The target is serine acetyltransferase from Vibrionaceae.

Target sequence: MLLLIRLVTYCIRRILGINSQISYQCAIGRRVRLPHRGDGVIISKYASIGNGVTIFQQVTIGINESKDEKNKKIIIGDGCYISSGAKIISCRLGDNVKVAPNRVVYKDANDNETLL

Starting antibody Fv: VH: QVQLVESGGGVVRPGRSLRLSCAASGFGLMFYSMNWVRQAPGKGLEWVAYIDQVYGEKYYRDSVKGRFTISRDDSKNTLYLQMNSLRTEDTAVYYCARTVTEEDKSLGSYGYMDVWGLGTTVTVSS VL: DIVMTQSPLSLSVTPGEPASISCRSSQSLVDDYGNSMLDWYLQKPGHSPQLLIYLASKRFSGVPDRFSGSGSGTEYTLKISRVEAEDVGVYYCMQDYEMPYTFGQGTKLEIK

Co-folded model of the target and the binder:
């Protein structure tokens, strides 16, 4: 029963071209936008994604495995704009933070900051 | 520090083309939705075109659809308006304007045009 | 398209006195969250427009507190509690509820 459901779900995702891995355990706000159908987006279960966040293709919101459990969290404030290929690793972004393409972010950022 | 500067205006005859540029400095253009707004001599403001920051979708007022194309080059931090088949009624000062989009838990998503360029003048006359 | 109608179209005010400008829309500008999608701009003589008020009532950063906005639905008002010489220019309301975005005709404010 469960194996068949997983096989059917897998086939549906492949037919629709869905290539993202977003944990059901992560908190995701309202109006989160995934341009390019979230292609290549990976979001850890440790993530909390605010409202109105934009996450472009090939973005990773992940953890630093060397941190203890409470320091692994990733917090993305409301309205953040995360450009293609960026990696957000075990840190807190304030509200309306803008992240440039392919930037690797491992330090906290204040509200309205632009990370180039 | 944040600034928008338009260029490319001039005097042309009807039916000709012009390309306007809007150079952004002090901020990354790629992070914002952008507008063109124009003002005919002695007249009010008129919105012309918009390009969305997320999906790159383009919107135009009906009177310019099919003739004008908004675009941007993020590597040059520059917004463009390609104006083809110009008419005398297109005579105006053209401004580019940056839209800031904010998210709030109570208010949801909202935006406003916080930074405007200096304007560039387009005159279409025979 | 949403039609924005301003009144008056011209206003002459003694310095220090209040001013009030109204803006009416042809349909409600209230979104699903209760926001009134109406902004106010000032264009001083020889200058580009500048934002004063967004969401009908929120003052943009750096705008003096003598400017206030109110209204909801289809009726909006910009008030200046004490007009100063630097307030001279043309005031525009604009709706950003739906495309195409549309401006009012403008209200020219002059000093007597």
């Amino acid at each position: 029963m469960l194996l068949l459901i997983r096989l059917v779900t897998y086939c549906i995702r492949r037919i629709l071209g869905i290539n993202s891995q977003i944990s059901y355990q992560c908190a995701i706000g309202r109006r989160v936008r995934l341009p390019h159908r979230g292609d290549g987006v990976i979001i850890s279960k440790y993530a909390s994604i605010g409202n109105g966040v934009t996450i472009f293709q090939q973005v990773t919101i992940g953890i630093n495995e060397s941190k203890d459990e409470k320091n692994k969290k990733i917090i993305i404030g409301d309205g953040c704009y995360i450009s293609s290929g960026a990696k957000i690793i075990s840190c807190r972004l304030g509200d309306n933070v803008k992240v440039a393409p392919n930037r690797v972010v491992y330090k906290d950022a204040n509200d309205n900051e632009t990370l180039l | 520090q944040v600034q928008l500067v338009e260029s490319g205006g001039g005097v042309v005859r009807p039916g000709r083309s012009l390309r306007l540029s809007c150079a952004a400095s002090g901020f990354g253009l790629m992070f914002y939705s952008m507008n063109w707004v124009r003002q005919a001599p002695g007249k009010g403001l008129e919105w012309v075109a918009y390009i969305d920051q997320v999906y790159g979708e383009k919107y135009y007022r009906d009177s310019v659809k099919g003739r004008f194309t908004i675009s941007r080059d993020d590597s040059k931090n520059t917004l463009y308006l390609q104006m083809n088949s110009l008419r005398t009624e297109d005579t105006a000062v053209y401004y580019c304007a940056r839209t800031v989009t904010e998210e709030d838990k109570s208010l949801g998503s909202y935006g406003y045009m916080d930074v405007w360029g200096l304007g560039t003048t387009v005159t279409v006359s025979s | 398209d949403i039609v924005m109608t301003q009144s008056p179209l011209s206003l002459s005010v003694t310095p220090g006195e209040p001013a009030s400008i109204s803006c009416r829309s042809s349909q409600s500008l209230v979104d699903d969250y209760g926001n009134s999608m109406l902004d106010w701009y000032l264009q001083k003589p020889g200058h580009s427009p500048q934002l004063l008020i967004y969401l009908a009532s929120k003052r943009f950063s750096g705008v003096p507190d003598r400017f206030s906005g109110s209204g909801s639905g289809t009726e909006y008002t910009l008030k200046i509690s004490r007009v100063e010489a630097e307030d001279v220019g043309v005031y525009y309301c604009m709706q950003d509820y739906e495309m195409p975005y549309t401006f009012g005709q403008g209200t020219k404010l002059e000093i007597k």

Every structure here is a prediction, and every verdict on binding comes from scoring those modelled interfaces rather than from measurement.

The first variant is H:Gly28Leu, in CDR-H1 (H: and L: mark the antibody's heavy and light chains, each numbered sequentially, and unprefixed residues belong to the target). The glycine has no consistent contact with the target. The variant comes out ahead in the prediction and becomes the running best. The leucine rests against target Leu116, a hydrophobic pairing that probably helps. Farther away, H:Glu103 gains a backbone hydrogen bond to Asn96 and H:Lys105 a salt bridge with Asp78, so the benefit may not be purely local.

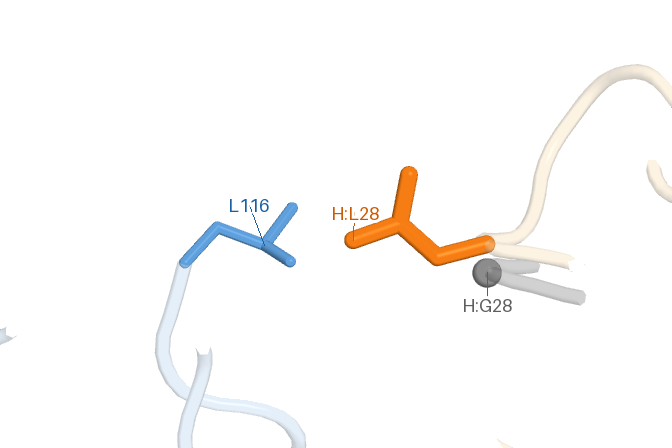
H:Gly28Leu beside target Leu116, with the old residue in gray, the new side chain in orange and the target in blue. Dashes in these pictures mark polar contacts in a single prediction; the description keeps to bonds found in a majority of the models.

Next comes H:Met30Gln + H:Val54Gln. The CDR-H1 methionine lies against target Pro101 and makes a backbone hydrogen bond to Tyr81, while the CDR-H2 valine touches Arg33 and Thr54. This pair is computed to be strongly unfavorable. The antibody can no longer be placed reliably, so there are no new contacts to read. Putting polar amides at two nonpolar contact points is a plausible cause, but their effects cannot be separated.

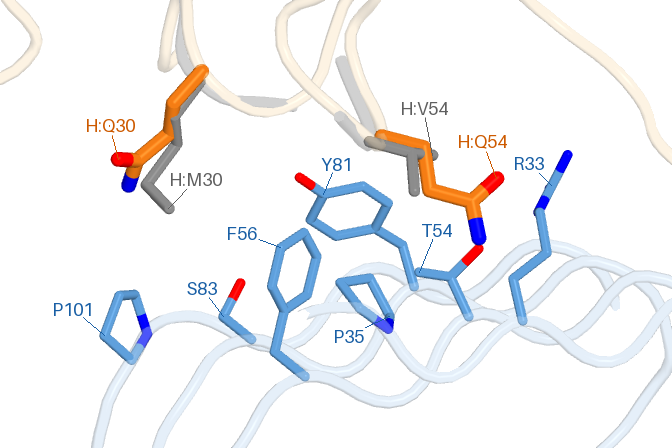
H:Met30Gln + H:Val54Gln overlaid on the earlier pose, near target Arg33, Pro35, Thr54, Tyr81 and Pro101.

On the light chain, L:Tyr33Glu replaces a CDR-L1 tyrosine that hydrogen-bonds to target Arg31. The variant falls far behind the running best in the prediction, and no dependable binding geometry emerges. A carboxylate near an arginine looks attractive on paper, but glutamate is shorter than tyrosine and may not reach. Arg31 also already has an acidic partner in H:Glu103.

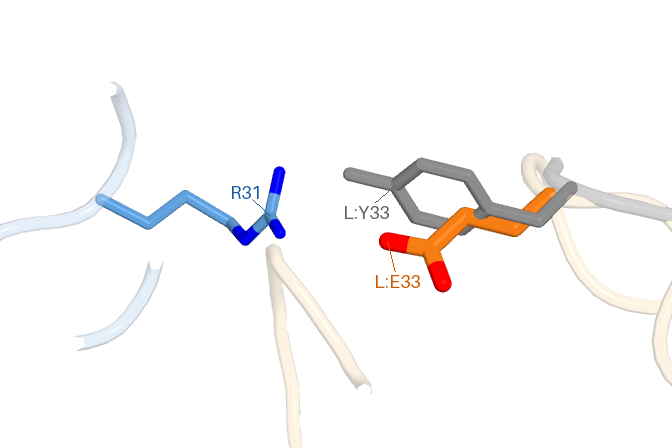
L:Tyr33Glu superimposed on the earlier pose, with target Arg31.

H:Leu28Ile + H:Tyr55Lys changes the leucine touching target Leu116 and a CDR-H2 tyrosine that lies against Arg33 and Pro35. It is predicted to bind much more weakly, with its placement on the target left uncertain. The lysine is the more natural suspect, since it removes a ring and brings a positive charge close to Arg33. Still, isoleucine branches nearer the backbone than leucine and could also fit poorly.

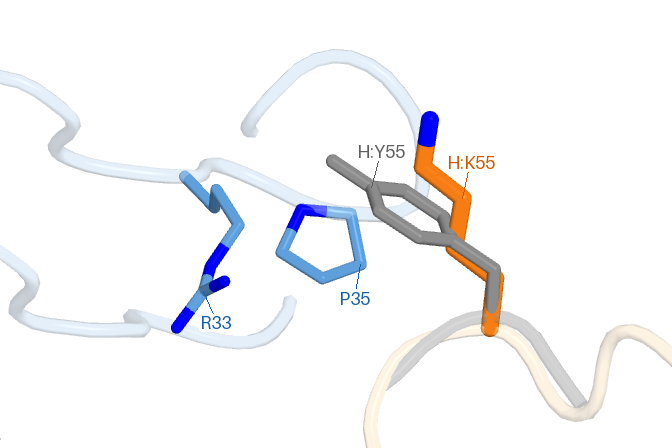
H:Tyr55Lys laid onto the earlier pose, beside target Arg33 and Pro35.

In CDR-H3, H:Glu102Lys reverses the charge of a residue that only grazes target Asn96. The replacement is predicted to stabilize the complex, and it joins H:Leu28 in the running best. The lysine settles against Asn96 and hydrogen-bonds to Asn112. Its long, flexible chain and terminal hydrogen bond donor seem to suit these two neutral amides better than a shorter acid does.

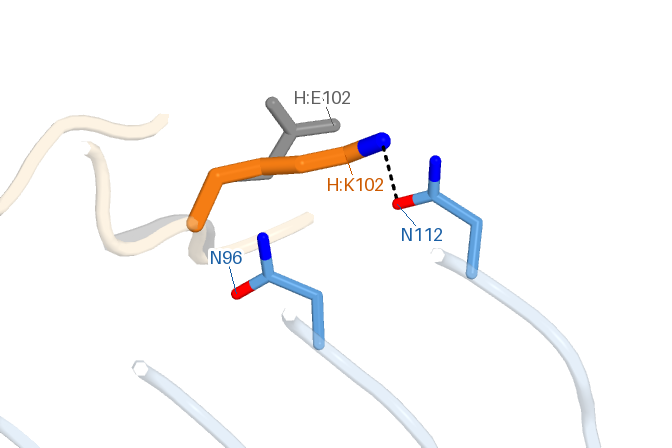
H:Glu102Lys with target Asn96 and Asn112.

H:Lys102Thr then exchanges that lysine, with its contacts to Asn96 and Asn112, for a short polar residue. By the score it is far inferior, and the model yields no trustworthy arrangement of the complex. Lost reach is probably only part of the reason, because the earlier glutamate also lacks the Asn112 bond. Threonine's branching next to the backbone may additionally disturb the shape of the loop.

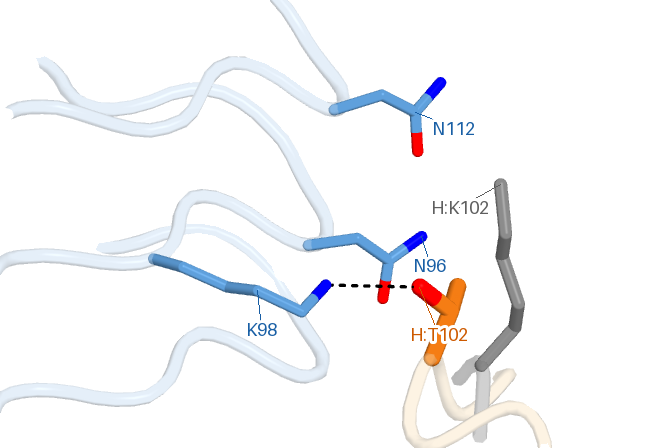
H:Lys102Thr near target Asn96, Lys98 and Asn112.

H:Met30Thr alters the methionine that contacts target Pro101 and bonds through the backbone to Tyr81. The variant comes out behind in the prediction. Threonine keeps the hydrogen bond, which needs no particular side chain, but loses the contact with Pro101. That suggests methionine contributes through its nonpolar reach, a reading also consistent with the earlier pair that has glutamine here.

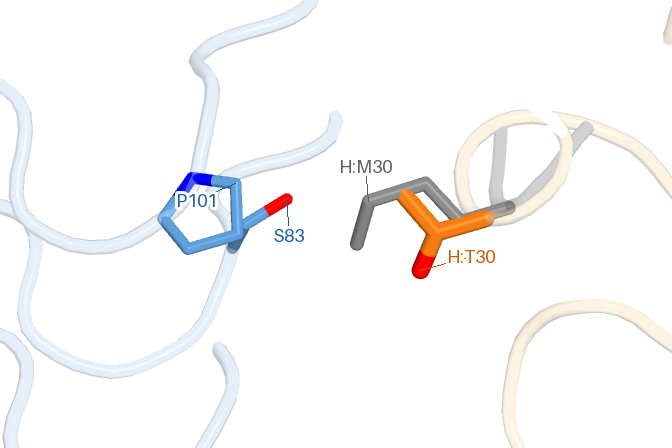
H:Met30Thr with target Ser83 and Pro101.

H:Glu103His changes a well-connected CDR-H3 residue. The glutamate forms a salt bridge with target Arg31, nestles against Asn51, Gly52, Asp78 and Gly79, and makes a backbone hydrogen bond to Asn96. The replacement is computed to be unfavorable. Histidine retains all of these contacts except the salt bridge, so the likely cost is the missing negative charge opposite Arg31.

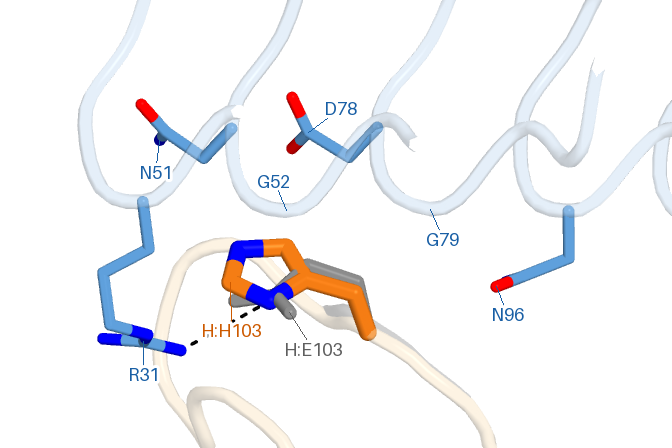
H:Glu103His among target Arg31, Asn51, Gly52, Asp78, Gly79 and Asn96.

H:Val54Asp puts an acid in place of the valine, which in the current running best touches target Arg33, Pro35 and Thr54. It is predicted to destabilize the complex severely. This happens even though the aspartate gains a salt bridge with Arg33 and a hydrogen bond to Thr54, giving up only Pro35. The contacts alone do not explain so large a drop. Possibly, stripping water from a carboxylate in this spot costs more than the new polar bonds repay.

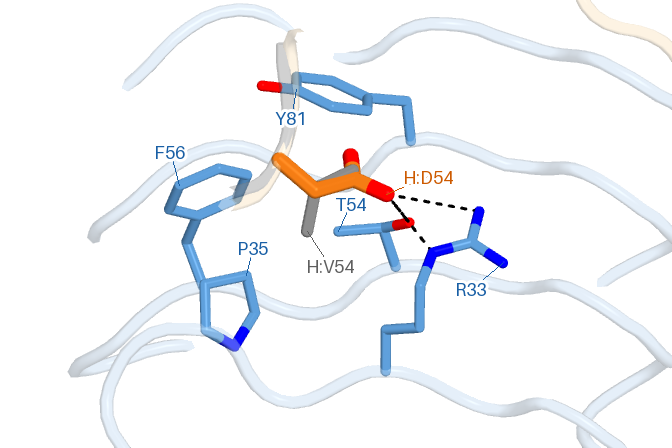
H:Val54Asp with target Arg33, Pro35, Thr54, Phe56 and Tyr81.

H:Glu103Val returns to the glutamate that pairs with target Arg31, this time with a small hydrophobic side chain. Weaker binding is predicted. Like histidine, valine still sits against Asn51, Gly52, Asp78 and Gly79 and keeps the backbone bond to Asn96, but forms no salt bridge. Two very different side chains lose the same interaction and both fall behind, which strengthens the inference that the charge matters.

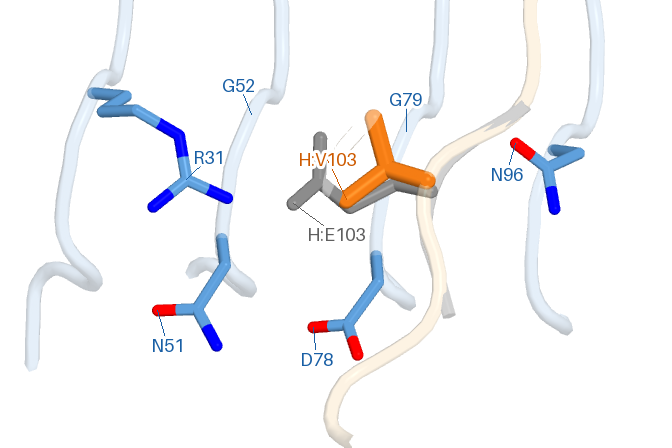
H:Glu103Val among target Arg31, Asn51, Gly52, Asp78, Gly79 and Asn96.

H:Leu28Glu + H:Lys102Leu replaces the leucine on target Leu116 and the lysine that meets Asn96 and Asn112. The prediction puts this variant far behind. The glutamate still touches Leu116 and the new leucine still touches Asn96, but the Asn112 bond is gone and the antibody shifts on the target. H:Met30 loses its backbone bond to Tyr81, and H:Val54 comes away from Arg33 and Pro35. Either mismatch, a charge against leucine or a hydrocarbon against amides, could lie behind the movement.

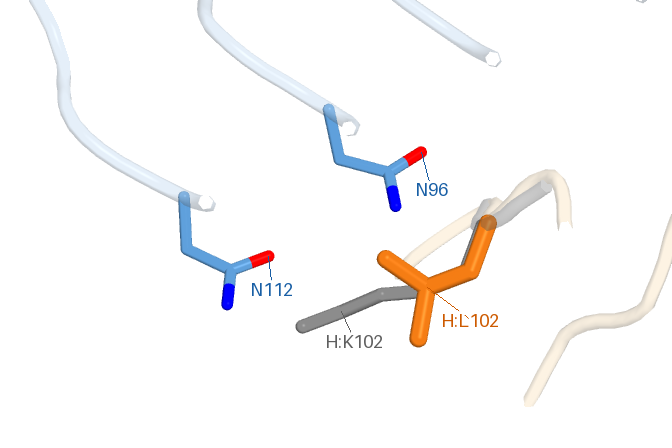
The H:Lys102Leu replacement with target Asn96 and Asn112.

Back in CDR-H1, H:Tyr32Gln removes a ring that leans on target Lys98. The result is computed to be highly unfavorable, and the running best is unchanged. Glutamine makes only glancing contact with the lysine. An aromatic ring offers a broad surface for a lysine's hydrocarbon chain and can also attract its charge, and a small, flexible amide probably does neither job as well.

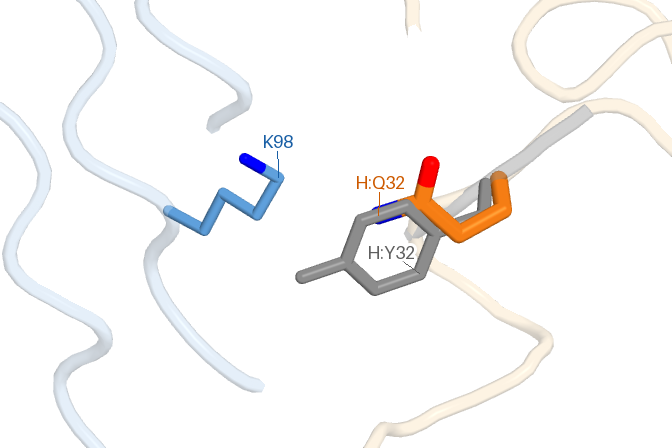
H:Tyr32Gln beside target Lys98.

H:Gln53Asn + H:Ser109Pro combines changes in CDR-H2 and CDR-H3. The glutamine lies against target Tyr81 and makes a backbone hydrogen bond to it, while the serine just brushes Arg31. This variant is predicted to bind more tightly, and both replacements are carried forward. Asparagine keeps both interactions with Tyr81 and proline is as marginal to Arg31 as serine, so the contacts do not account for the gain. Proline may stiffen its loop, or the shorter amide may fit more easily, but neither is tested alone.

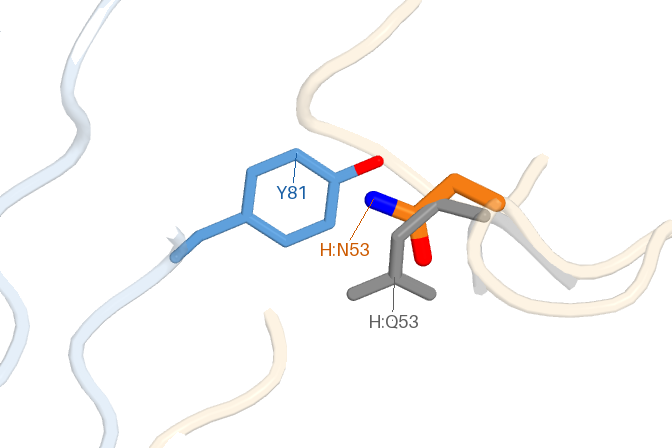
The H:Gln53Asn replacement with target Tyr81.

H:Tyr55Phe takes the hydroxyl off the ring resting on target Arg33 and Pro35. It comes out about level in the prediction, so the running best keeps its tyrosine. Phenylalanine touches the same two residues, which suggests that the ring does the work here and the hydroxyl adds little.

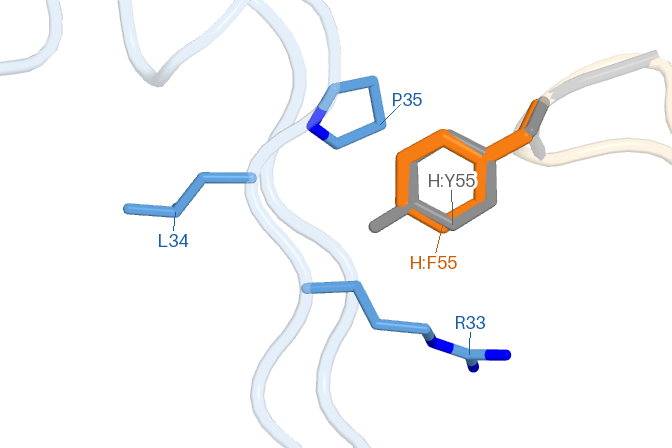
H:Tyr55Phe with target Arg33, Leu34 and Pro35.

H:Tyr32Gln now appears on the background containing H:Asn53 and H:Pro109, where the tyrosine still lies against target Lys98. The variant is inferior by the score, though less drastically than before. Once more, glutamine scarcely reaches the lysine. Seeing the same direction on two backgrounds supports a role for the ring, while the size of the penalty seems to depend on context.

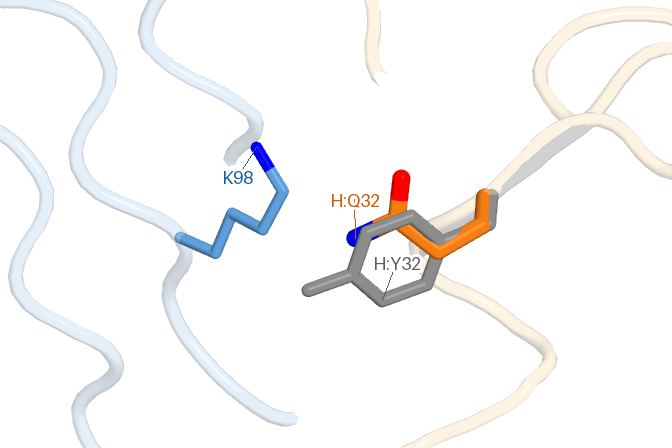
H:Tyr32Gln in close-up with target Lys98.

H:Tyr55Asp + H:Glu103Asn changes both the ring on target Arg33 and Pro35 and the glutamate that bridges to Arg31. Much weaker binding is predicted, and the antibody finds no well-defined position. The variant removes an aromatic surface and a charge that earlier results suggest are useful, although how the loss divides between them is unknown.

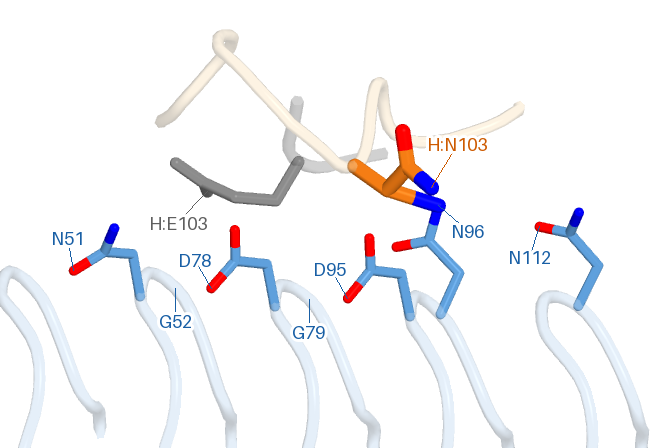
The H:Glu103Asn replacement near target Asn51, Gly52, Asp78, Gly79 and Asn96.

H:Tyr32Phe + H:Gly108Lys alters the tyrosine on target Lys98 and a CDR-H3 glycine in faint contact with Arg31. The pair is predicted to destabilize the complex greatly. Phenylalanine keeps the Lys98 contact, the new lysine finds no lasting partner, and L:Tyr33 loses its hydrogen bond to Arg31. Added bulk and positive charge near that arginine, or the loss of glycine's flexibility, may be responsible, though a cost from the missing hydroxyl cannot be excluded.

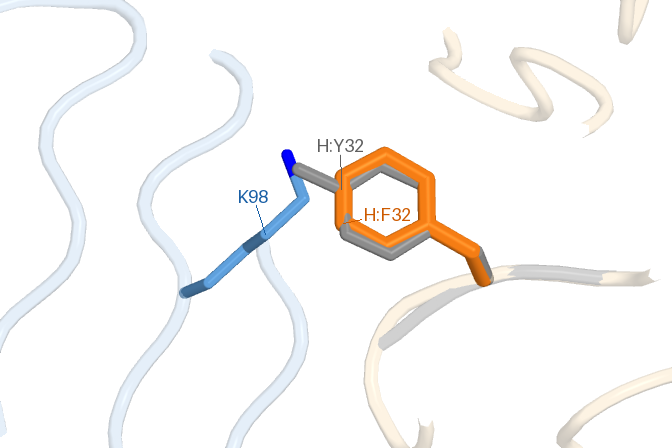
The H:Tyr32Phe replacement beside target Lys98.

The best design overall is H:Gly28Leu + H:Gln53Asn + H:Glu102Lys + H:Ser109Pro. It comes out far ahead of the starting antibody in the prediction, and its interface is modelled with confidence.

Final sequence: VH: QVQLVESGGGVVRPGRSLRLSCAASGFLLMFYSMNWVRQAPGKGLEWVAYIDNVYGEKYYRDSVKGRFTISRDDSKNTLYLQMNSLRTEDTAVYYCARTVTKEDKSLGPYGYMDVWGLGTTVTVSS VL: DIVMTQSPLSLSVTPGEPASISCRSSQSLVDDYGNSMLDWYLQKPGHSPQLLIYLASKRFSGVPDRFSGSGSGTEYTLKISRVEAEDVGVYYCMQDYEMPYTFGQGTKLEIK

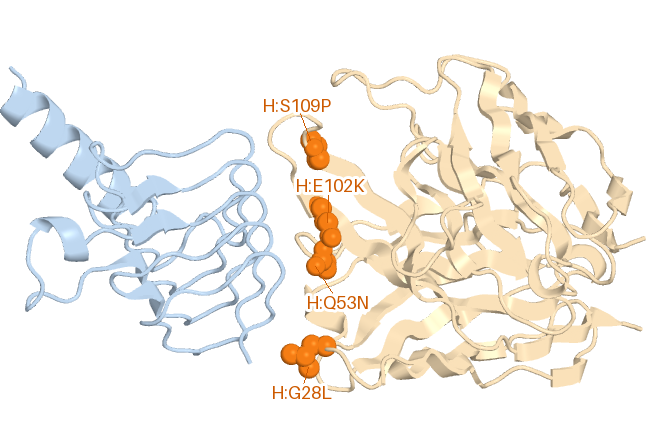
The whole final complex, with the target in pale blue, the antibody in pale orange and the side chains that differ from the start as orange spheres.

Against this target, the predictions favor nonpolar and aromatic side chains along CDR-H1: leucine at H:28 for Leu116, methionine at H:30 for Pro101, and tyrosine at H:32 for Lys98. H:Phe31 spans Tyr81, Lys98, Val99, Ala100 and Thr114 and looks central, although no variant tests it. In CDR-H2 they favor a small hydrophobic residue at H:54, by Arg33 and Thr54, and a ring at H:55, where tyrosine and phenylalanine do about equally well. Backbone hydrogen bonds tie H:30 and H:53 to Tyr81, and asparagine at H:53 is supported only together with proline at H:109.

The preferred polar contacts are specific. Target Arg31 is best met by glutamate at H:103 and tyrosine at L:33. Lysine is favored at H:102 against Asn96, although its bond to Asn112 is absent from the final model, and H:Lys105 ends up paired with Asp95.

The predictions argue against shortening H:30 or H:102 to threonine, removing the charge at H:103, or giving up the rings at H:32 and L:33. Charged residues at H:55 and lysine at H:108 also look risky, on evidence from paired replacements only. A nearby target arginine is not reason enough to add an acid, since both aspartate at H:54 and glutamate at L:33 are computed to be strongly unfavorable.